Nanobody design against a putative yjgF-family translation initiation inhibitor

The target is a putative translation initiation inhibitor of the yjgF family, from Pseudomonadota.

Target sequence: MYLAGQIAEDTDQDITGQTREVLGHIDCLLKEANSNKAHLLSVQIYISDMIHFPGMNAVWDSWVAEDNTPPRATVEAKLANPACLVEIVVIAAQRS

Starting nanobody, numbered sequentially along the chain: EVQLLESGGGLVQPGGSLRLSCAASGRTDSIYIMAWFRQAPGKERELVSEINRDGKTNYADSVKGRFTISRDNSKNTLYLQMNSLKPEDTAVYYCNAFAKRGGPFESYWGQGTLVTVSS

Predicted structure:
């Protein structure tokens, strides 16, 4: 299952708030698709500036399933909306 | 490997100031970003401020205008100048370093220093 890239709707938040909102969107979408974060297969993270890495990563580390850590790549990219600090694209397995 | 040691915490009255220090040792040439985090009792650890090698800084909204992050490259030391302290700033403050040597970033943490803001 391939999810569209997730971004925060409230871009007035700092990196911590935006990352939490994005991961919340992913939780909801995974649940709707009969999946969850323990079934993540691949994660691509885009941050608008590498300075945001520590804040993004701290939220990620508190959220990720400890016994099923997916492959993850994080890169700096110019995002379509300048107020958007993070975008996350996931691939997950579904329950058949 | 990177080792981090914080100091400068203590008890201070509202409106007061403290300066935290974080001495970095080991493979400090691999450090890309340094940061201060804090964790209040019963709360998750939260980002306070960060600084990269070029001196670019970022601050949490709750501390903007009151806290100043800085770095002394000759001493491999990170500082956090905390002014106009409020009771809600009470927390254990942690130094954090992200290092990269051709692979994924690795995160290193200090032991923390307690800041208590109380009248």
């Amino acid at each position: 299952m391939y999810l569209a890239g997730q971004i925060a709707e409230d871009t007035d938040q700092d990196i911590t708030g935006q990352t939490r909102e994005v991961l919340g969107h992913i939780d909801c979408l995974l649940k709707e698709a009969n999946s969850n974060k323990a079934h993540l297969l691949s994660v691509q993270i885009y941050i608008s500036d590498m300075i945001h890495f520590p804040g993004m990563n701290a939220v990620w580390d508190s959220w990720v399933a400890e016994d099923n850590t997916p492959p993850r790549a994080t890169v700096e990219a110019k995002l379509a909306n300048p107020a958007c600090l993070v975008e996350i694209v996931v691939i997950a397995a579904q329950r058949s | 490997e990177v080792q981090l040691l914080e100091s400068g915490g203590g008890l201070v009255q509202p409106g007061g100031s403290l300066r935290l220090s974080c001495a970095a040792s080991g493979r400090t040439d691999s450090i890309y970003i340094m940061a201060w985090f804090r964790q209040a009792p019963g709360k998750e650890r939260e980002l306070v401020s960060e600084i990269n090698r070029d001196g670019k800084t970022n601050y949490a909204d709750s501390v903007k205008g009151r806290f100043t992050i800085s770095r002394d490259n000759s001493k491999n030391t990170l500082y956090l100048q905390m002014n106009s302290l409020k009771p809600e700033d009470t927390a254990v403050y942690y130094c954090n370093a992200f290092a990269k040597r051709g692979g994924p970033f690795e995160s290193y943490w200090g032991q923390g220093t307690l800041v208590t803001v109380s009248s």

Every structure and outcome here is a computed prediction, and none rests on a binding measurement.

1. The first step combines A35→D in CDR1 with F98→L in CDR3. Binder A35 grazes target P54, while F98 rests against target F53, P54 and N57. The variant scores below the starting design, which remains the reference. It cannot be placed reliably on the target, so there are no new contacts to read. Burying a charge near the proline and removing an aromatic ring are both plausible costs.

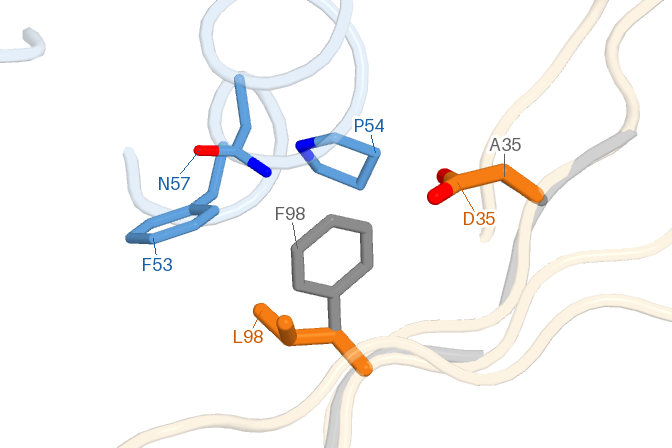
A35→D and F98→L overlaid on the earlier pose near target F53, P54 and N57, with old side chains gray, new ones orange and target residues blue. Throughout, dashed lines are the polar contacts of just the one model drawn; the discussion ignores those that don't recur across predictions.

2. Next comes F98→Y alone, changing the ring that lies against target F53, P54 and N57. This outperforms the reference in silico and is carried forward. Y98 keeps the packing with F53 and P54 and forms a hydrogen bond to N57, while binder E50 gains one to the backbone of target G55. Tyrosine probably suits this spot because it offers a ring to the nonpolar residues and a hydroxyl to the polar one beside them.

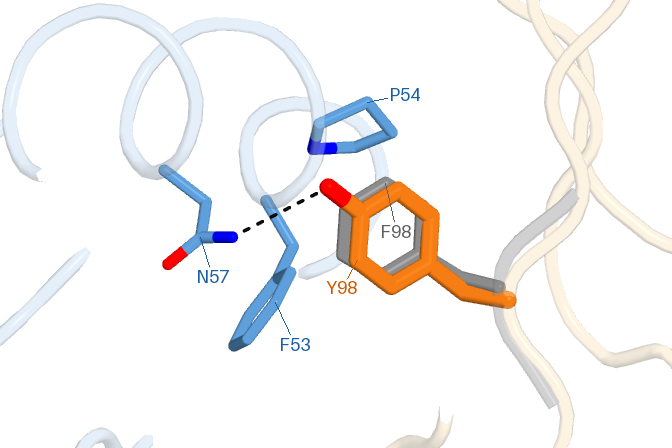
F98→Y beside target F53, P54 and N57.

3. I33→E in CDR1 is paired with Y98→L. Binder I33 covers target I51 and P54, and Y98 has the contacts just described. The pair scores far below the reference, and no dependable binding pose emerges. Glutamate would bring a charge onto a hydrophobic patch, and leucine has neither the ring nor the hydroxyl, so either mutation could be responsible.

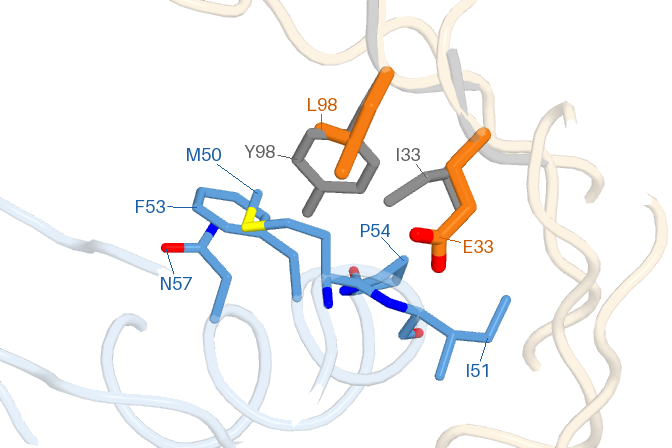
I33→E and Y98→L overlaid on the earlier pose, with target M50, I51, F53, P54 and N57.

4. This step makes Y32→P in CDR1 and N52→D in CDR2, whose original side chains touch target M50 and I51, respectively. The result is about level with the reference and is not kept. P32 has no consistent partner, D52 only brushes target I51, and framework D61 loses its hold on target D14. Binder I33 picks up M50, however, which may compensate for some of that.

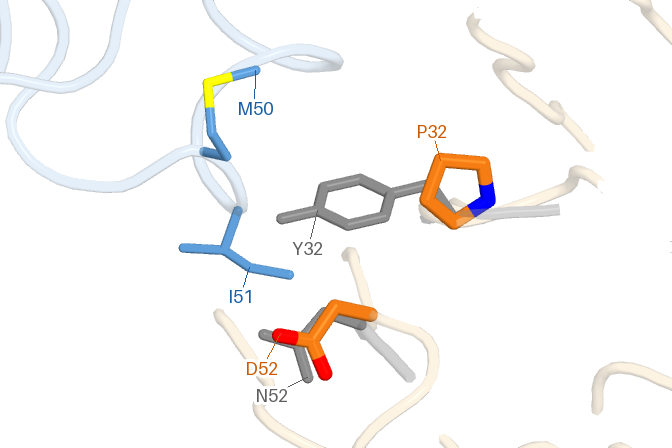
Y32→P and N52→D near target M50 and I51.

5. Two CDR2 mutations follow, N52→K and K56→H. Binder N52 sits against target I51, and K56 forms a salt bridge with target D49. The variant underperforms in silico. K52 takes over the salt bridge and still touches target I51, which H56 just reaches. Meanwhile, binder I33 trades target I51 for M50, and L47 and E50 lose their contacts with target G55. Supplying the charge from another position apparently does not preserve the surrounding fit.

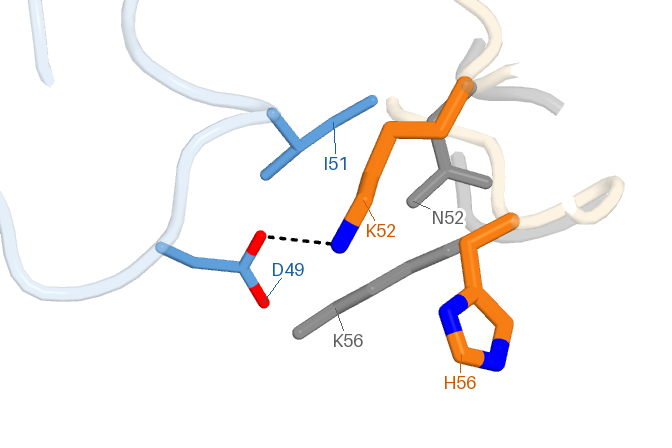
N52→K and K56→H with target D49 and I51.

6. F105→I replaces a CDR3 ring that spans target M50 and F53. It scores below the reference. I105 retains only F53, and the binder also loses its contacts with target G55 and the backbone hydrogen bond from D61 to target D14. Isoleucine branches close to the backbone, and that shape may seat the loop poorly enough to disturb distant parts of the interface.

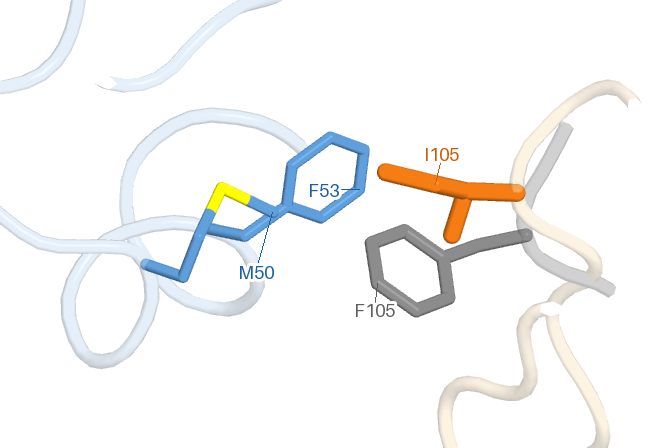
F105→I next to target M50 and F53.

7. N52→S shortens a CDR2 side chain that leans on target I51. The prediction is essentially unchanged, so the reference keeps N52. Serine makes only a glancing contact with target I51, and binder I33 gains M50. As in step 4, the packing from position 52 seems to contribute little in this background.

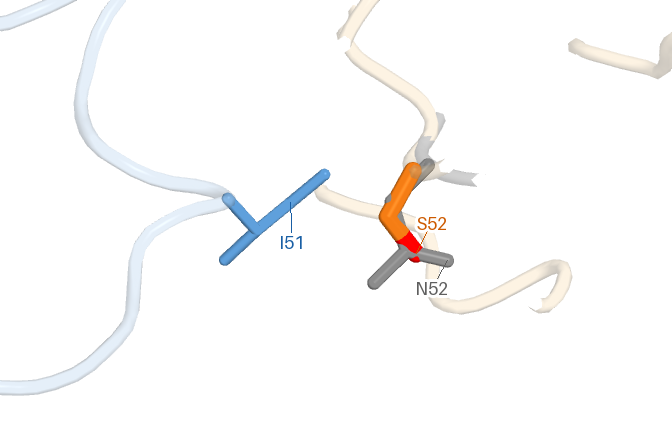
N52→S beside target I51.

8. Here I33→M comes with E50→Y in CDR2. Binder I33 contacts target I51 and P54, while E50 lies against target I51 and hydrogen-bonds to the G55 backbone. In silico, the combination underperforms by a wide margin, and its placement on the target is uncertain. A longer chain and a bulky ring may crowd this stretch of target helix, though their effects cannot be separated.

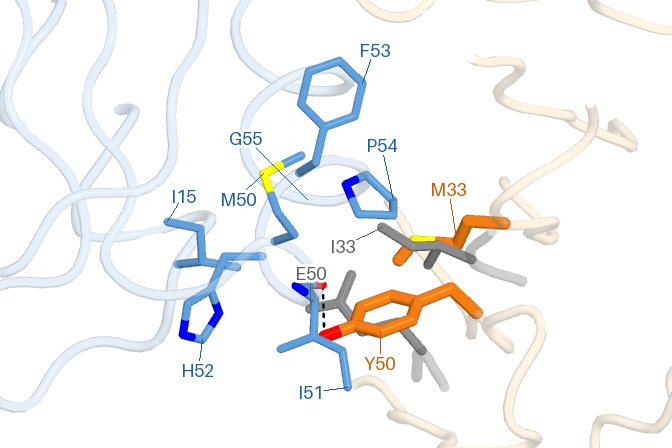
I33→M and E50→Y among target I15, M50, I51, P54 and G55.

9. Y32→F is tried with N58→L in CDR2. Binder Y32 touches target M50, and N58 skims target I15, I51 and H52. The variant ties roughly with the reference and is set aside. F32 reaches both M50 and F53, L58 settles against target I51, and binder E50, K56 and Y98 add packing. The G55 contacts and the hydrogen bond to target D14 disappear, so the gains and losses may cancel.

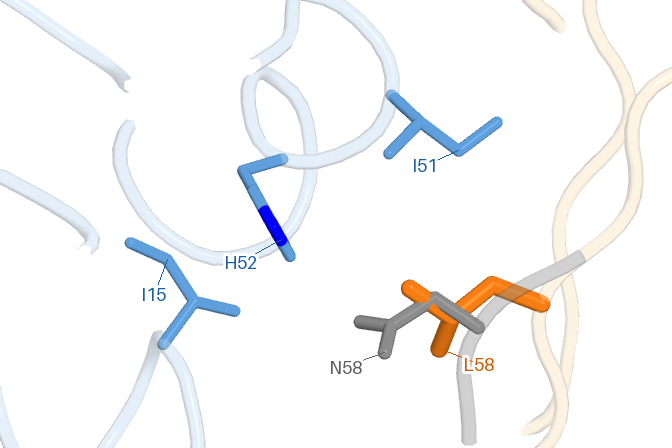
N58→L near target I15, I51 and H52.

10. Y32→F now accompanies F105→L. Both original rings touch target M50, and F105 also meets target F53. This pair scores above the reference and replaces it. F32 stays on M50, L105 keeps only F53, and binder I33 extends to M50. Isoleucine at 105 also gave up M50, but this time the G55 and D14 contacts survive. Leucine's shape may fit better, although the simultaneous mutation at 32 prevents assigning the credit.

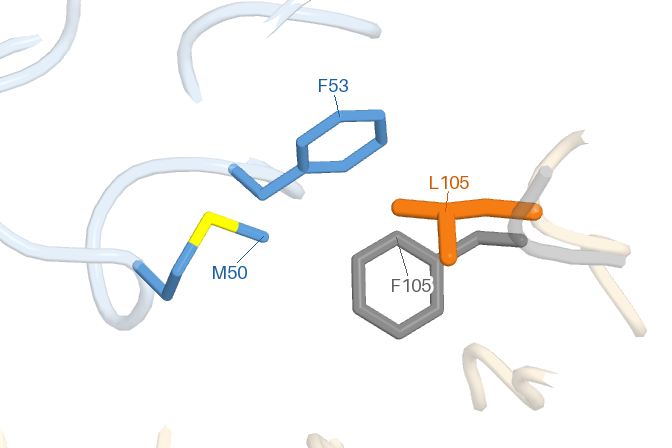
F105→L with target M50 and F53.

11. The next pair is N52→S and N58→Y. Binder N52 contacts target I51, and N58 lies at the fringe of target I15, I51 and H52. The variant falls far below the reference. S52 and Y58 both graze target I51, and the tyrosine also brushes D14. Binder I33 loses M50 and the G55 contacts go, while K56 gains target I51 and framework E44 forms a salt bridge with target R20. Since N52→S was neutral earlier, a poorly seated tyrosine or a mismatch between the mutations may be the cause.

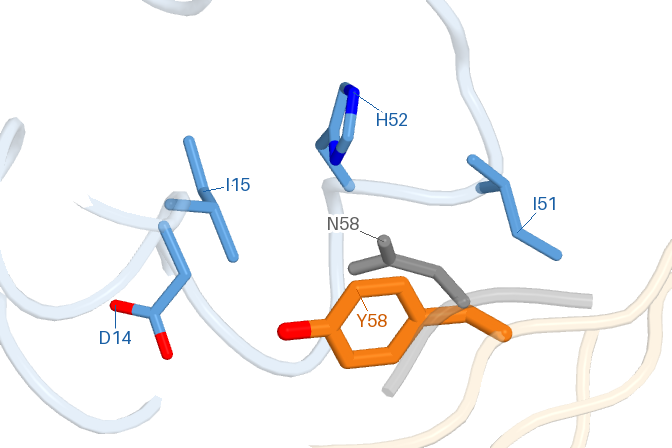
N58→Y with target D14, I15, I51 and H52.

12. F32→W and K56→I alter the ring on target M50 and the lysine paired with target D49. Together they underperform in silico. W32 finds no lasting contact, and I56 has only a faint one with target I51. Losing the salt bridge is a likely cost, since isoleucine has nothing to offer a carboxylate, but the larger ring may also fit badly.

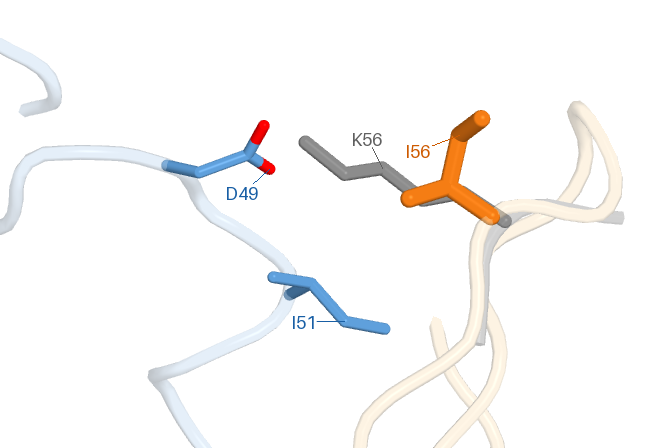
K56→I near target D49 and I51.

13. N58→Y returns, with E106→P in CDR3. Binder N58 has light contacts with target I15, I51 and H52, and E106 has no regular partner. This scores far below the reference. Y58 nonetheless lies against I15 and H52 and hydrogen-bonds to the I15 backbone, while P106 stays off the target. Binder A35 loses P54, K56 loses its packing against D49, and D61 loses its hydrogen bond to D14. Proline might distort CDR3, but the contacts do not clearly explain so large a drop.

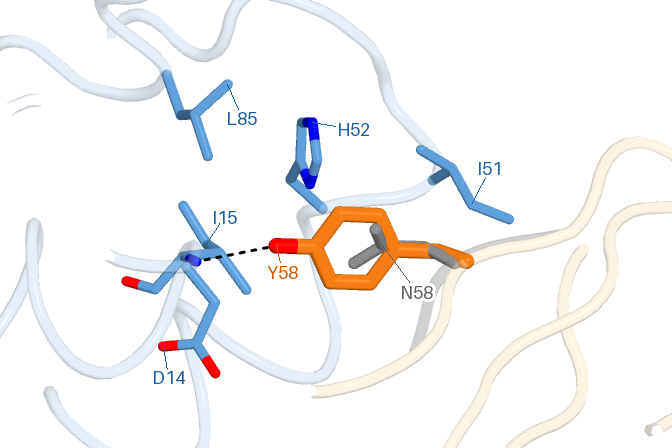
N58→Y with target D14, I15, I51, H52 and L85.

14. E50→Y and I51→Y put adjacent tyrosines into CDR2. Binder E50 contacts target I51 and the G55 backbone, whereas the binder's own I51 hardly reaches the target's I51. The variant underperforms heavily in silico, with no trustworthy pose. Both variants carrying Y50 fare this way, which suggests that the ring is unwelcome there. However, residue 51 usually points into a nanobody's core, so enlarging it could disturb the fold too.

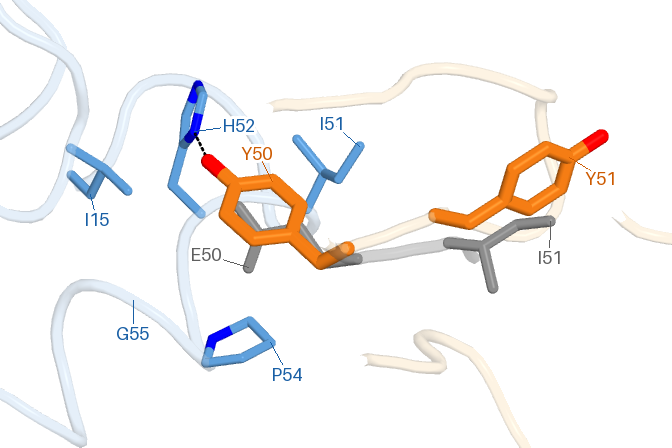
Binder E50→Y and I51→Y facing target I15, I51, H52, P54 and G55.

15. I33→M is now combined with I51→F. Binder I33 spans target M50, I51 and P54, and binder I51 makes only marginal contact with target I51. Again the result is far below the reference, and the complex has no well-defined arrangement. E50 is intact this time, so suspicion falls on the longer chain at 33, the ring at 51, or both.

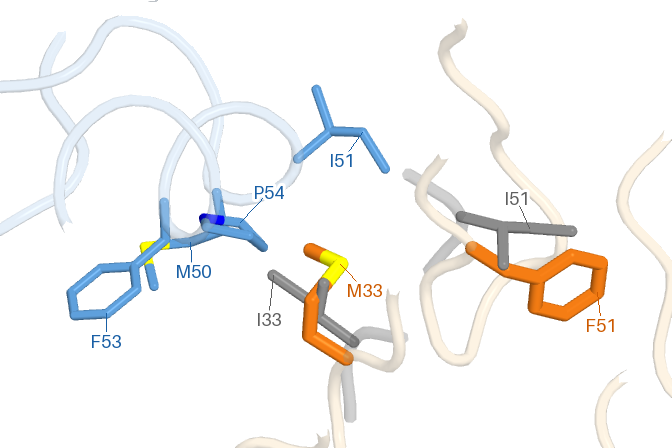
Binder I33→M and I51→F near target M50, I51, F53 and P54.

16. This step joins I33→V to N58→Y. Binder I33 covers target M50, I51 and P54, while N58 brushes target I15, I51 and H52. The variant outperforms the reference in silico and takes its place. V33 gives up M50 but holds the other two. Y58 nestles against D14, I15 and H52 and hydrogen-bonds to the I15 backbone, and K56 shifts its packing from D49 to target I51 while keeping the salt bridge. Given steps 11 and 13, the tyrosine seems to depend on its context, and the smaller valine may let it engage without straining the rest.

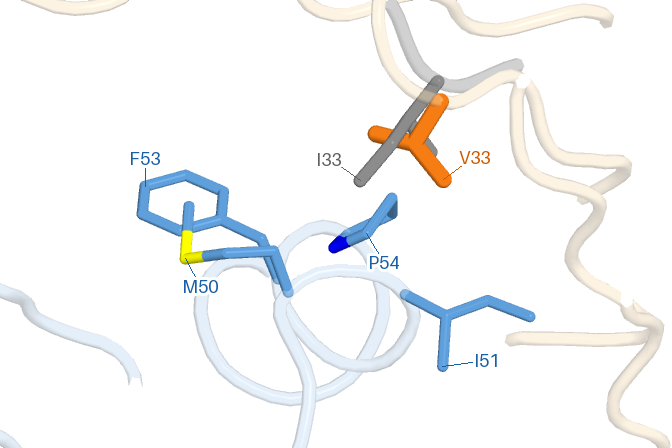
I33→V with target M50, I51, F53 and P54.

17. F32→Y and Y58→N restore two starting residues. Binder F32 touches target M50, and Y58 engages target D14, I15 and H52. The variant scores far below the reference. Y32 has no persistent contact, N58 only skims target I15, I51 and H52, D61 lets go of target D14, and E50 loses P54. V33 evidently cannot sustain the improvement without these partners. The lost tyrosine contacts are a likely reason, though position 32 may contribute.

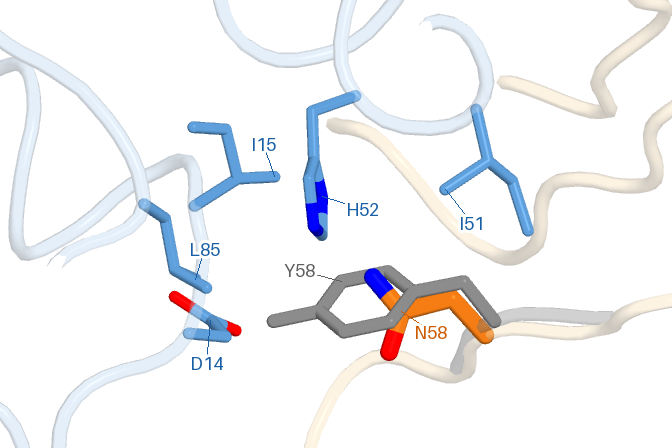
Y58→N with target D14, I15, I51, H52 and L85.

The best design overall is the one from step 16. It carries Y32→F, I33→V, N58→Y, F98→Y and F105→L, scores far above the starting nanobody, and has a confidently predicted interface.

Final sequence: EVQLLESGGGLVQPGGSLRLSCAASGRTDSIFVMAWFRQAPGKERELVSEINRDGKTYYADSVKGRFTISRDNSKNTLYLQMNSLKPEDTAVYYCNAYAKRGGPLESYWGQGTLVTVSS

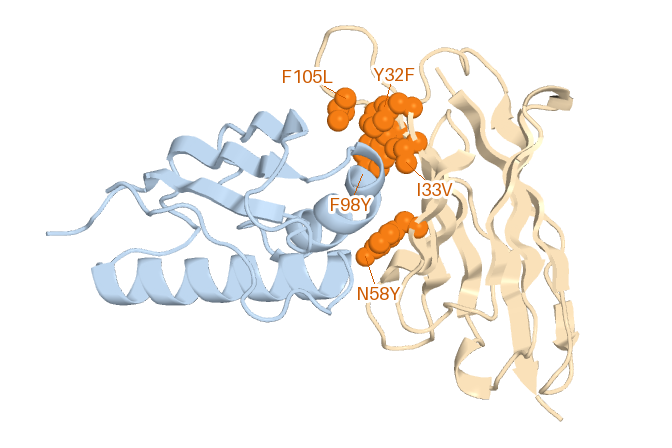
The final complex, with the target pale blue, the binder pale orange and the side chains that differ from the start as orange spheres.

The predictions favor a binder that covers the target's helical surface from M50 to A58 with closely fitted, mostly hydrophobic side chains. Binder F32 meets M50, V33 meets I51 and P54, and L105 meets F53. A35 and framework F37 and L47 complete the cover over P54, G55 and A58. The best-supported choice is tyrosine at 98, which improves the prediction on its own and combines ring packing with a hydrogen bond to target N57.

Around that patch, the predictions favor specific polar partners: E50 for the target G55 backbone, K56 for target D49 and, alongside V33, Y58 for the target I15 backbone and its neighbors. Framework D61 makes a backbone hydrogen bond to target D14, although it also brings like charges close together. Binder position 52 tolerates small polar replacements in some backgrounds.

The predictions disfavor isoleucine at binder position 105. They also argue against acidic residues at 33 or 35, methionine at 33, aromatic rings at 50 or 51, tryptophan at 32, leucine at 98, proline at 106 and giving up K56. Those mutations appear only in pairs, so each is a caution rather than an isolated effect.